# Mutating a nanobody against a bacterial cofactor biosynthesis protein

Target, a bacterial dinitrogenase iron-molybdenum cofactor biosynthesis protein: MKVAIPINRPREGGDYRVSSHFGKAFGFLIVDTESGEKRFVENPRNSLKLTHGAGKLIAQLFEREGISAVLLKEIGRGAFKHLKERGIEIYLIPKEVKEADKVLKMFKERKLAILEAPNEEETH

Starting nanobody: QLQLVESGGGLVQAGGSLRLSCTASGSTYLMGWFRQGPGKEREFVAYIRVDIGSTYYADSVKGRFTISRDNAKNTLYLQMNSLKSEDTAVYYCAARGIYDPQFTVWGKGTRVTVSS

Predicted starting complex, target first:
Amino acid sequence: MKVAIPINRPREGGDYRVSSHFGKAFGFLIVDTESGEKRFVENPRNSLKLTHGAGKLIAQLFEREGISAVLLKEIGRGAFKHLKERGIEIYLIPKEVKEADKVLKMFKERKLAILEAPNEEETH
Amino acid sequence: QLQLVESGGGLVQAGGSLRLSCTASGSTYLMGWFRQGPGKEREFVAYIRVDIGSTYYADSVKGRFTISRDNAKNTLYLQMNSLKSEDTAVYYCAARGIYDPQFTVWGKGTRVTVSS
């Protein structure tokens, strides 16, 4: 299966760090969990210079890339809706975990919980 | 070779109710309903996760439609209440396997017409 992880801008040396943001993430690491192949894809909002509405575009990208699940820390209501409507499952990364390779190991070991609702807090 | 067969479509008056059924020929991970109205794109209605029974609904049908499944019969249901003219569509049963990227298996659809 293929999974996606929102990541910060890749650094020299190929170390991938998990983004705390989904819609505003720099990009996504796409991993084939059977082969171990990894591919970086930039967030479509970057090339379109969007400030809003990225959740639908990201969900469409994931559909085209054949993504079965997303492993993430936080997601807002709009993006959550777009992923769930496409049958894409959402798994919660523990806040202390920062390395994509550790996240992938935890996912393969079935240590990540399914996220059943959006969890991005709004400031009043 | 998973096959999905819908039934239960028909003509119903606004405010009425209708129950759709979908029988699957094999194992599934997610089962759901989509619909396509005249001149519109296909849209999501609801799905159920087969193993745990958790559900998810489109906002436009929440509170009016109920998705359920009979595991023994391998049959998916959509109970549609308080029907409106905008619910008129061909309703498709869809399924996803655990390793599939998305809903990859589709029924041929069943037509629902809501008259005023």

The site centred on target residues Phe80 to Glu89, where a helix turned into a strand, and on the neighbouring Gly66 to Ser68 loop. Binder Phe44, Tyr47, Tyr56 and Phe103 lay against the helix, while binder Tyr29 and Arg49 met target Glu89. The nanobody's third binding loop, CDR3, reached the target loop through Arg96, Asp100 and Pro101. Both chains are numbered sequentially, without an antibody numbering scheme.

All structures and binding outcomes here were predicted by computer, and none was measured. Each design was made from, and compared with, the best one so far, called the baseline.

1. Phe103Glu ranked lower than the starting nanobody, which remained the baseline. The CDR3 phenylalanine had rested against target Arg86 at the end of the helix. Glutamate might in principle pair with arginine, but the mutant could not be placed reliably on the target, suggesting that the ring's broad surface mattered more than an opposite charge.

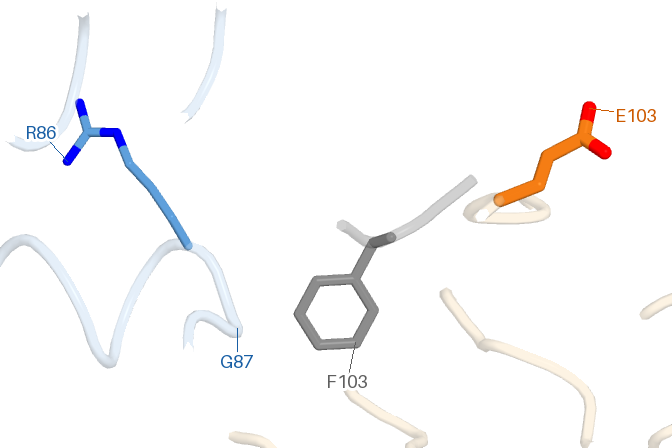
Phe103Glu overlaid on the baseline pose near target Arg86 and Gly87, with the old side chain gray, the new one orange and target residues blue. Here and below, any dashes link polar atoms that lie close in one sampled model; the text counts only contacts that most of the models share.

2. With Tyr47Asp, computed binding went down. This tyrosine, on the strand leading into CDR2, had both lain against target Lys84 and hydrogen-bonded to it. No dependable complex emerged with aspartate, which was probably too short to do both jobs despite its complementary charge.

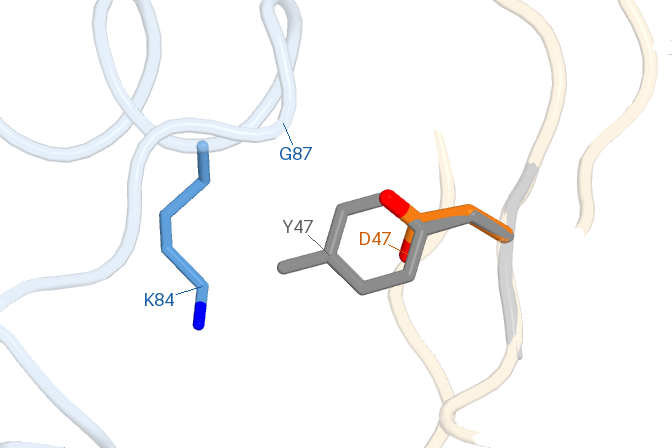
Tyr47Asp superimposed on the baseline pose beside target Lys84 and Gly87.

3. Pro101Ala left the ranking about level and was not kept. The proline had sat against target Gly66. Its ring appeared dispensable for the ranking, although the alanine design's position was too uncertain to show whether the contact survived.

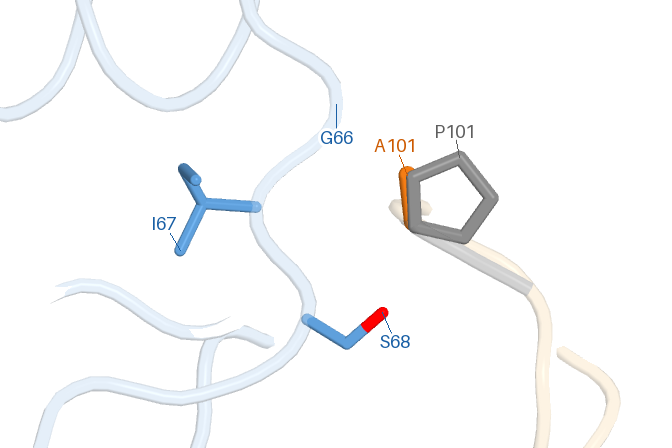
Pro101Ala with target Gly66, Ile67 and Ser68.

4. The pair Arg49His and Phe103His ranked lower. In CDR2, Arg49 had formed a salt bridge with target Glu89, while binder Phe103 had covered target Arg86. Histidine is shorter than arginine, usually neutral, and more polar than phenylalanine, so either contact could have suffered. The complex was poorly defined, and the two effects could not be separated.

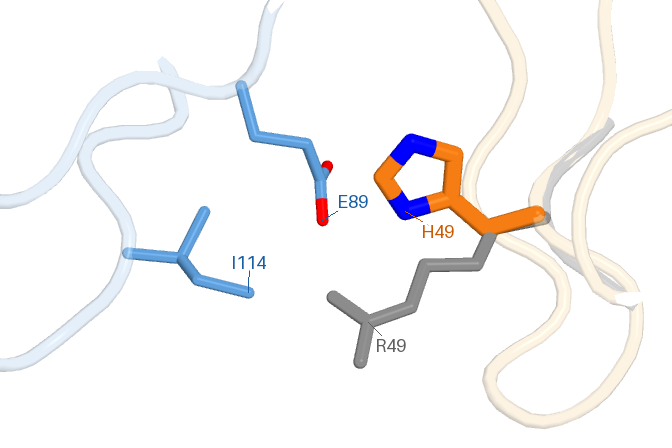
Arg49His laid over the baseline pose near target Glu89 and Ile114.

5. Ile98Glu with Tyr99Gly ranked higher and became the baseline. Both original CDR3 residues had only grazed target Met1, the tyrosine also brushing target Ser68. Now Glu98 formed a salt bridge with target Arg110, and the Gly99 backbone hydrogen-bonded to Ser68. Binder Arg96 also gained a salt bridge to target Glu89. Trading underused bulk for polar contacts plausibly helped, though neither mutation could be credited alone.

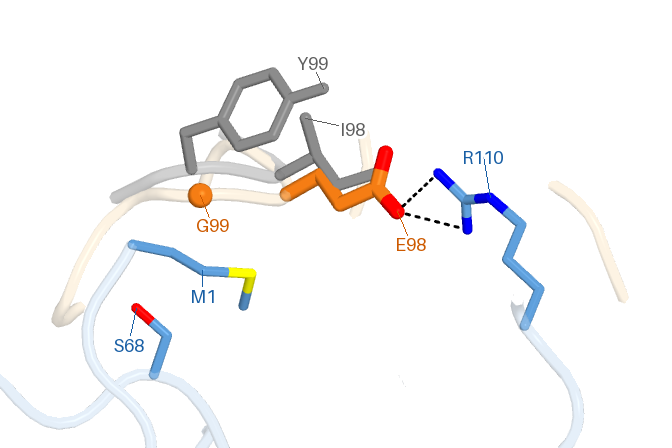
Ile98Glu and Tyr99Gly with target Met1, Ser68 and Arg110.

6. Computed binding fell with Thr104Ser. Neither residue at this late CDR3 position kept a steady hold on the target, but the salt bridge between binder Arg96 and target Glu89 disappeared. Threonine's branched side chain may have helped shape the loop, since no direct contact explained the result.

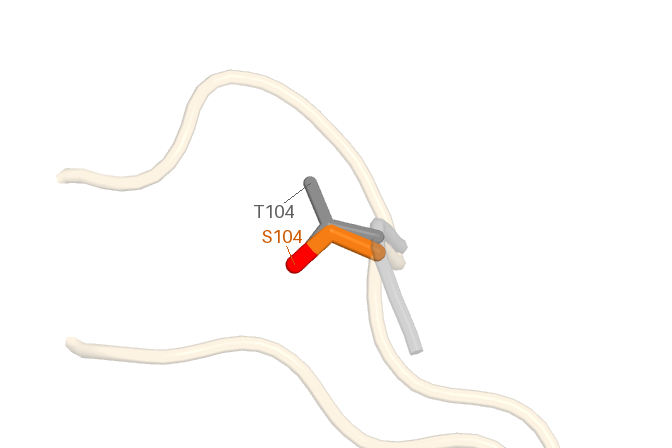
Thr104Ser, with no target residue near enough to be drawn.

7. Combining Arg49Asp and Pro101Thr sent computed binding far down. The first mutation put a negative charge where arginine had paired with target Glu89, and the second altered the residue resting on target Gly66. Repulsion from Glu89 was a reasonable suspect, but the double mutant gave no reliable structure in which to check it.

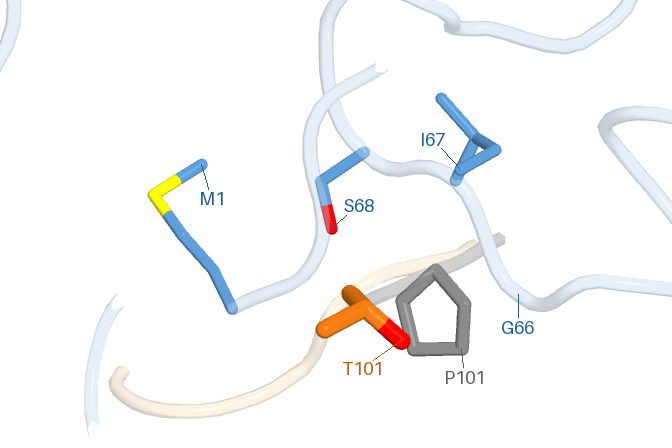
Pro101Thr overlaid on the baseline pose beside target Met1, Gly66, Ile67 and Ser68.

8. The design carrying Ser54Tyr and Tyr56Arg ranked far lower. Binder Ser54 had only skimmed target Glu116, whereas Tyr56, just beyond CDR2, had lain across target Phe80 and Lys84. The new arrangement was uncertain. Added bulk at position 54 may have crowded the interface, and arginine at 56 would have replaced an aromatic contact with a positive charge near a lysine.

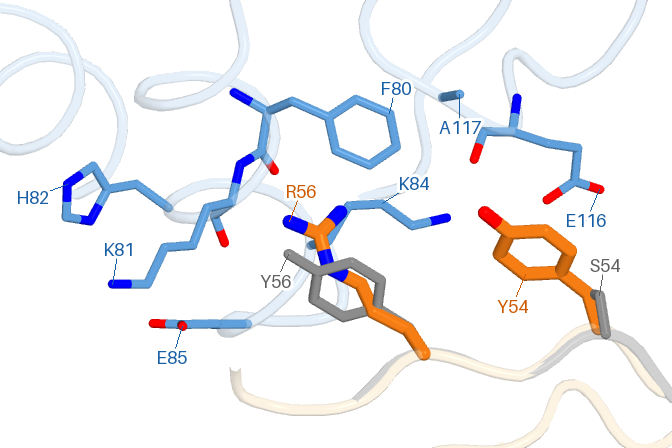
Ser54Tyr and Tyr56Arg superimposed on the baseline pose, with target residues including Phe80, Lys84 and Glu116.

9. Arg96Tyr caused a large drop in computed binding. From the start of CDR3, the arginine had hydrogen-bonded to the backbone of target Ser68 and Gly87 and paired with target Glu89, linking both parts of the site. The mutant found no convincing placement, probably because one hydroxyl could not replace arginine's charge and several hydrogen-bond donors.

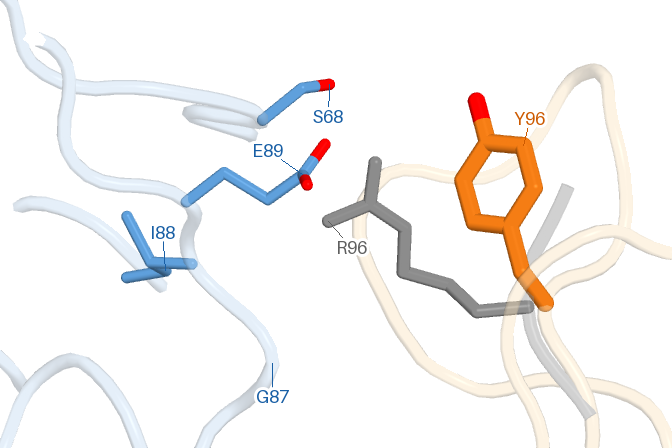
Arg96Tyr laid over the baseline pose among target Ser68, Gly87, Ile88 and Glu89.

10. With Gly99Asn, computed binding went up, and the mutation was carried forward. Asparagine kept the backbone hydrogen bond to target Ser68 and added packing against target Met1, which likely accounted for the gain. The salt bridge from binder Arg96 to target Glu89 was lost, so that pairing was evidently not required for a higher rank.

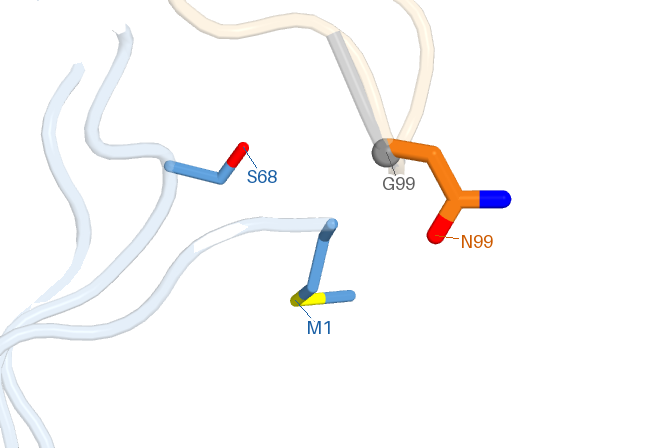
Gly99Asn with target Met1 and Ser68.

11. Ile52Gly ranked far higher and joined the baseline. The CDR2 isoleucine had made only glancing contact with target Ile114 and Glu116, and glycine made no lasting contact at all. Binder Arg49, however, now lay against Ile114 and formed a salt bridge with Glu116, although it also came near the like charge of target Lys84. Removing the side chain, or freeing the backbone, apparently let a neighbour engage the target more fully.

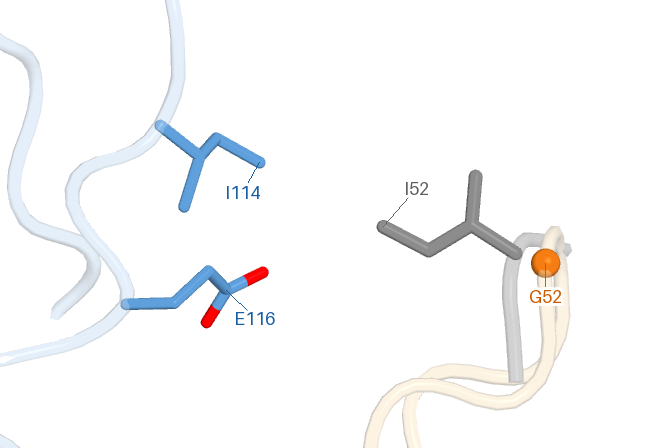
Ile52Gly with target Ile114 and Glu116.

12. Together, Tyr29His and Arg49Tyr ranked far lower. In CDR1, Tyr29 had pressed against target Glu89 and hydrogen-bonded to it, while binder Arg49 had bridged target Glu89 and Glu116. A neutral tyrosine could not supply those salt bridges, and the shorter histidine might not have reached Glu89. With no trustworthy model of the complex, either remained a possible cause.

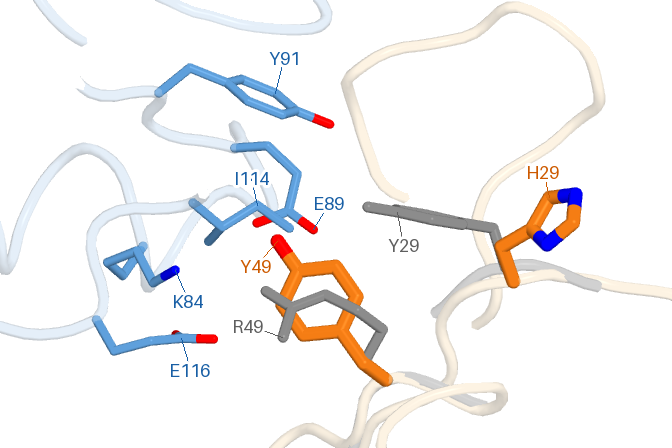
Tyr29His and Arg49Tyr overlaid on the baseline pose near target Lys84, Glu89, Tyr91, Ile114 and Glu116.

13. Computed binding fell steeply with Arg96His. In this baseline, the arginine had held the backbone of target Ser68 and Gly87 without the salt bridge. Histidine, like tyrosine before it, left the complex ill-defined, suggesting that arginine's reach and backbone hydrogen bonds were what mattered here.

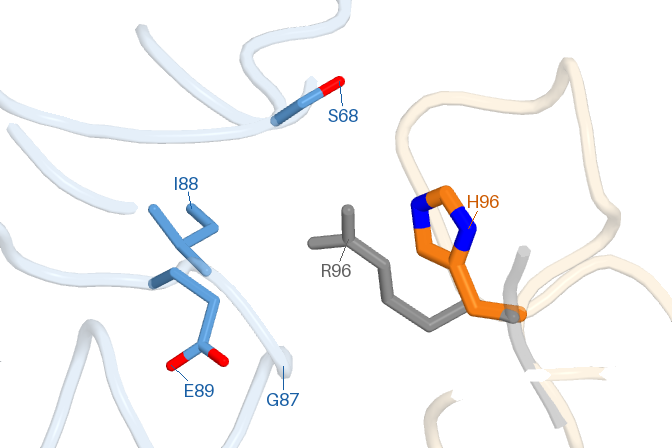
Arg96His superimposed on the baseline pose among target Ser68, Gly87, Ile88 and Glu89.

14. Tyr56Val combined with Glu98Trp ranked far below the baseline. Valine offered much less surface than the ring that had covered target Phe80 and Lys84, and tryptophan lacked the charge that had paired with target Arg110. Either loss could have contributed, but the mutant's own contacts could not be assigned with confidence.

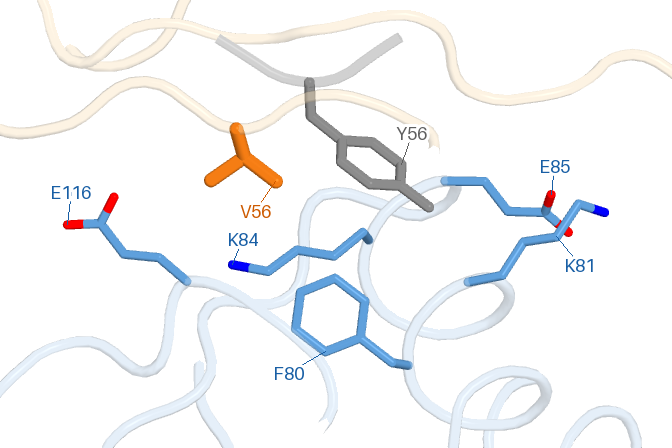
Tyr56Val with target residues including Phe80, Lys81 and Lys84.

15. Ser54Phe lowered computed binding sharply. By this stage the CDR2 serine was hydrogen-bonded to target Glu116. Phenylalanine exchanged that bond for packing against target Lys84 and Glu116, and binder Gln102 lost its contact with target Arg86. A large nonpolar ring seemed poorly suited to these charged neighbours and may have shifted the nanobody.

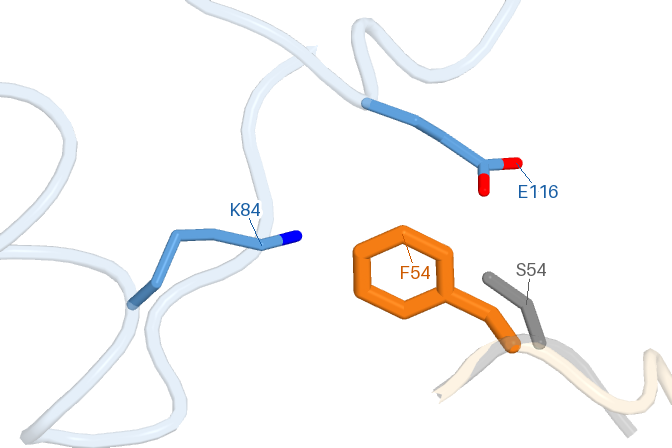
Ser54Phe with target Lys84 and Glu116.

16. The double mutation Tyr47Ile and Phe103Ile ranked much lower and yielded no secure placement. The tyrosine had engaged target Lys84, and the phenylalanine had rested on target Arg86 and Gly87. Isoleucine is hydrophobic but has neither a flat face nor a hydroxyl, so hydrophobicity alone appeared insufficient at one or both positions.

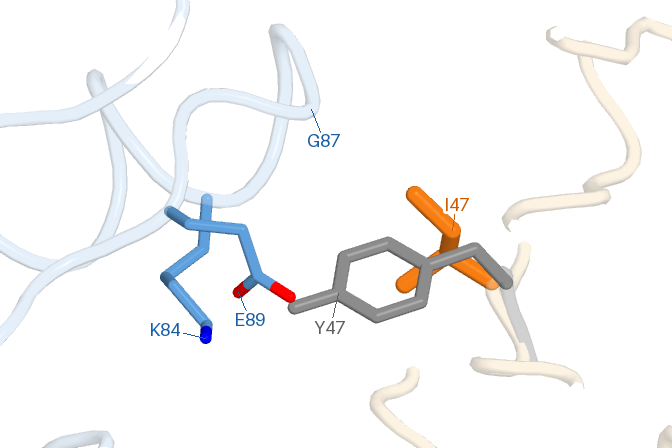
Tyr47Ile laid over the baseline pose near target Lys84, Gly87 and Glu89.

17. With Glu98Gln and Pro101Met, computed binding went far down. Glutamine lost the salt bridge to target Arg110 and merely brushed target Met1, while methionine preserved the contact with target Gly66. Hydrogen bonds from binder Ser54 to target Glu116 and from the binder Asn99 backbone to target Ser68 also vanished. The missing charge, a looser loop without proline, or both may have unsettled the interface.

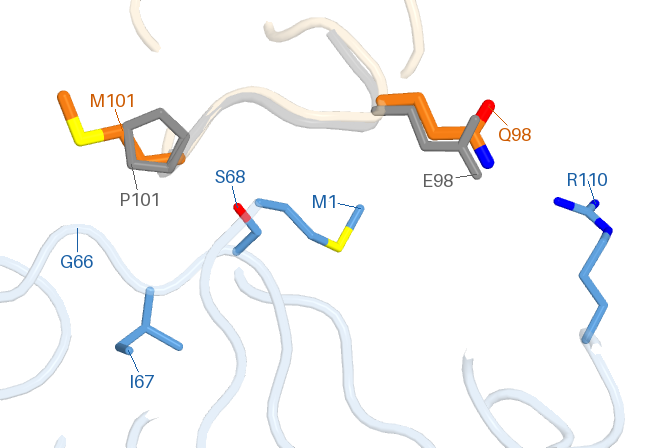
Glu98Gln and Pro101Met with target Met1, Gly66, Ile67, Ser68 and Arg110.

18. Phe103Leu ranked far lower. Leucine kept the nonpolar character of the ring that had covered target Arg86 and Gly87, yet the nanobody could no longer be positioned reliably. Together with the other substitutions here, this single mutation pointed to a need for a flat, nonpolar aromatic surface.

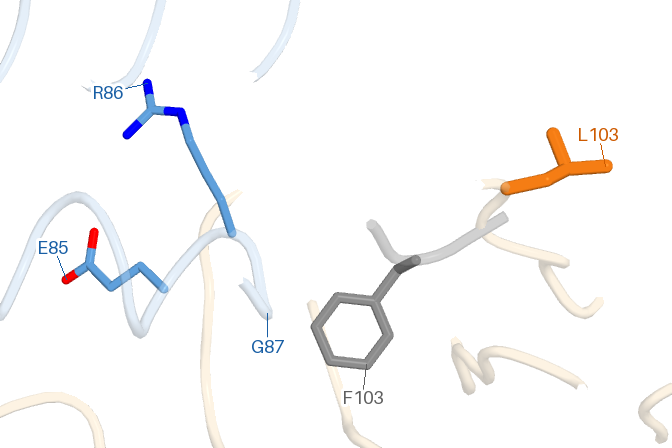
Phe103Leu overlaid on the baseline pose beside target Glu85, Arg86 and Gly87.

The best overall was design 11, which carried Ile52Gly, Ile98Glu and Tyr99Asn, the last reached by way of glycine. It ranked far higher than the starting nanobody, and its interface was predicted with confidence.

Final sequence: QLQLVESGGGLVQAGGSLRLSCTASGSTYLMGWFRQGPGKEREFVAYIRVDGGSTYYADSVKGRFTISRDNAKNTLYLQMNSLKSEDTAVYYCAARGENDPQFTVWGKGTRVTVSS

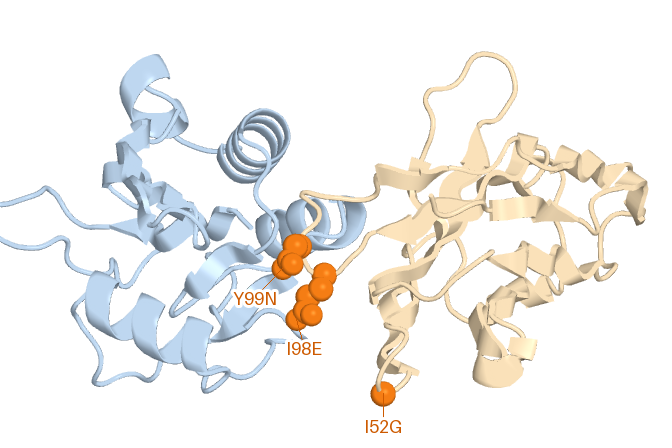
The whole final complex, with the target pale blue, the binder pale orange and side chains that differ from the start shown as orange spheres.

Against this target, the predictions favoured aromatic side chains along the helix: binder Tyr47 on target Lys84, Tyr56 on Phe80 and Lys84, and Phe103 on Arg86 and Gly87. Around these they favoured well-placed polar groups, with binder Arg96 reaching the target backbone at Ser68 and Gly87, Arg49 pairing with Glu89 and Glu116, Tyr29 bonding to Glu89, and Glu98 pairing with Arg110. The evidence was most direct for binder positions 47, 96 and 103, because 29, 49, 56 and 98 were changed only in double mutants.

The predictions also favoured small residues in CDR2, with glycine at 52 and serine at 54, and in CDR3 an asparagine at 99 and the original threonine at 104. Alanine was tolerated at 101. The changes to avoid were trading the contact rings for acidic or aliphatic side chains, replacing either interface arginine, removing the charge at 98, and placing a bulky ring at 54.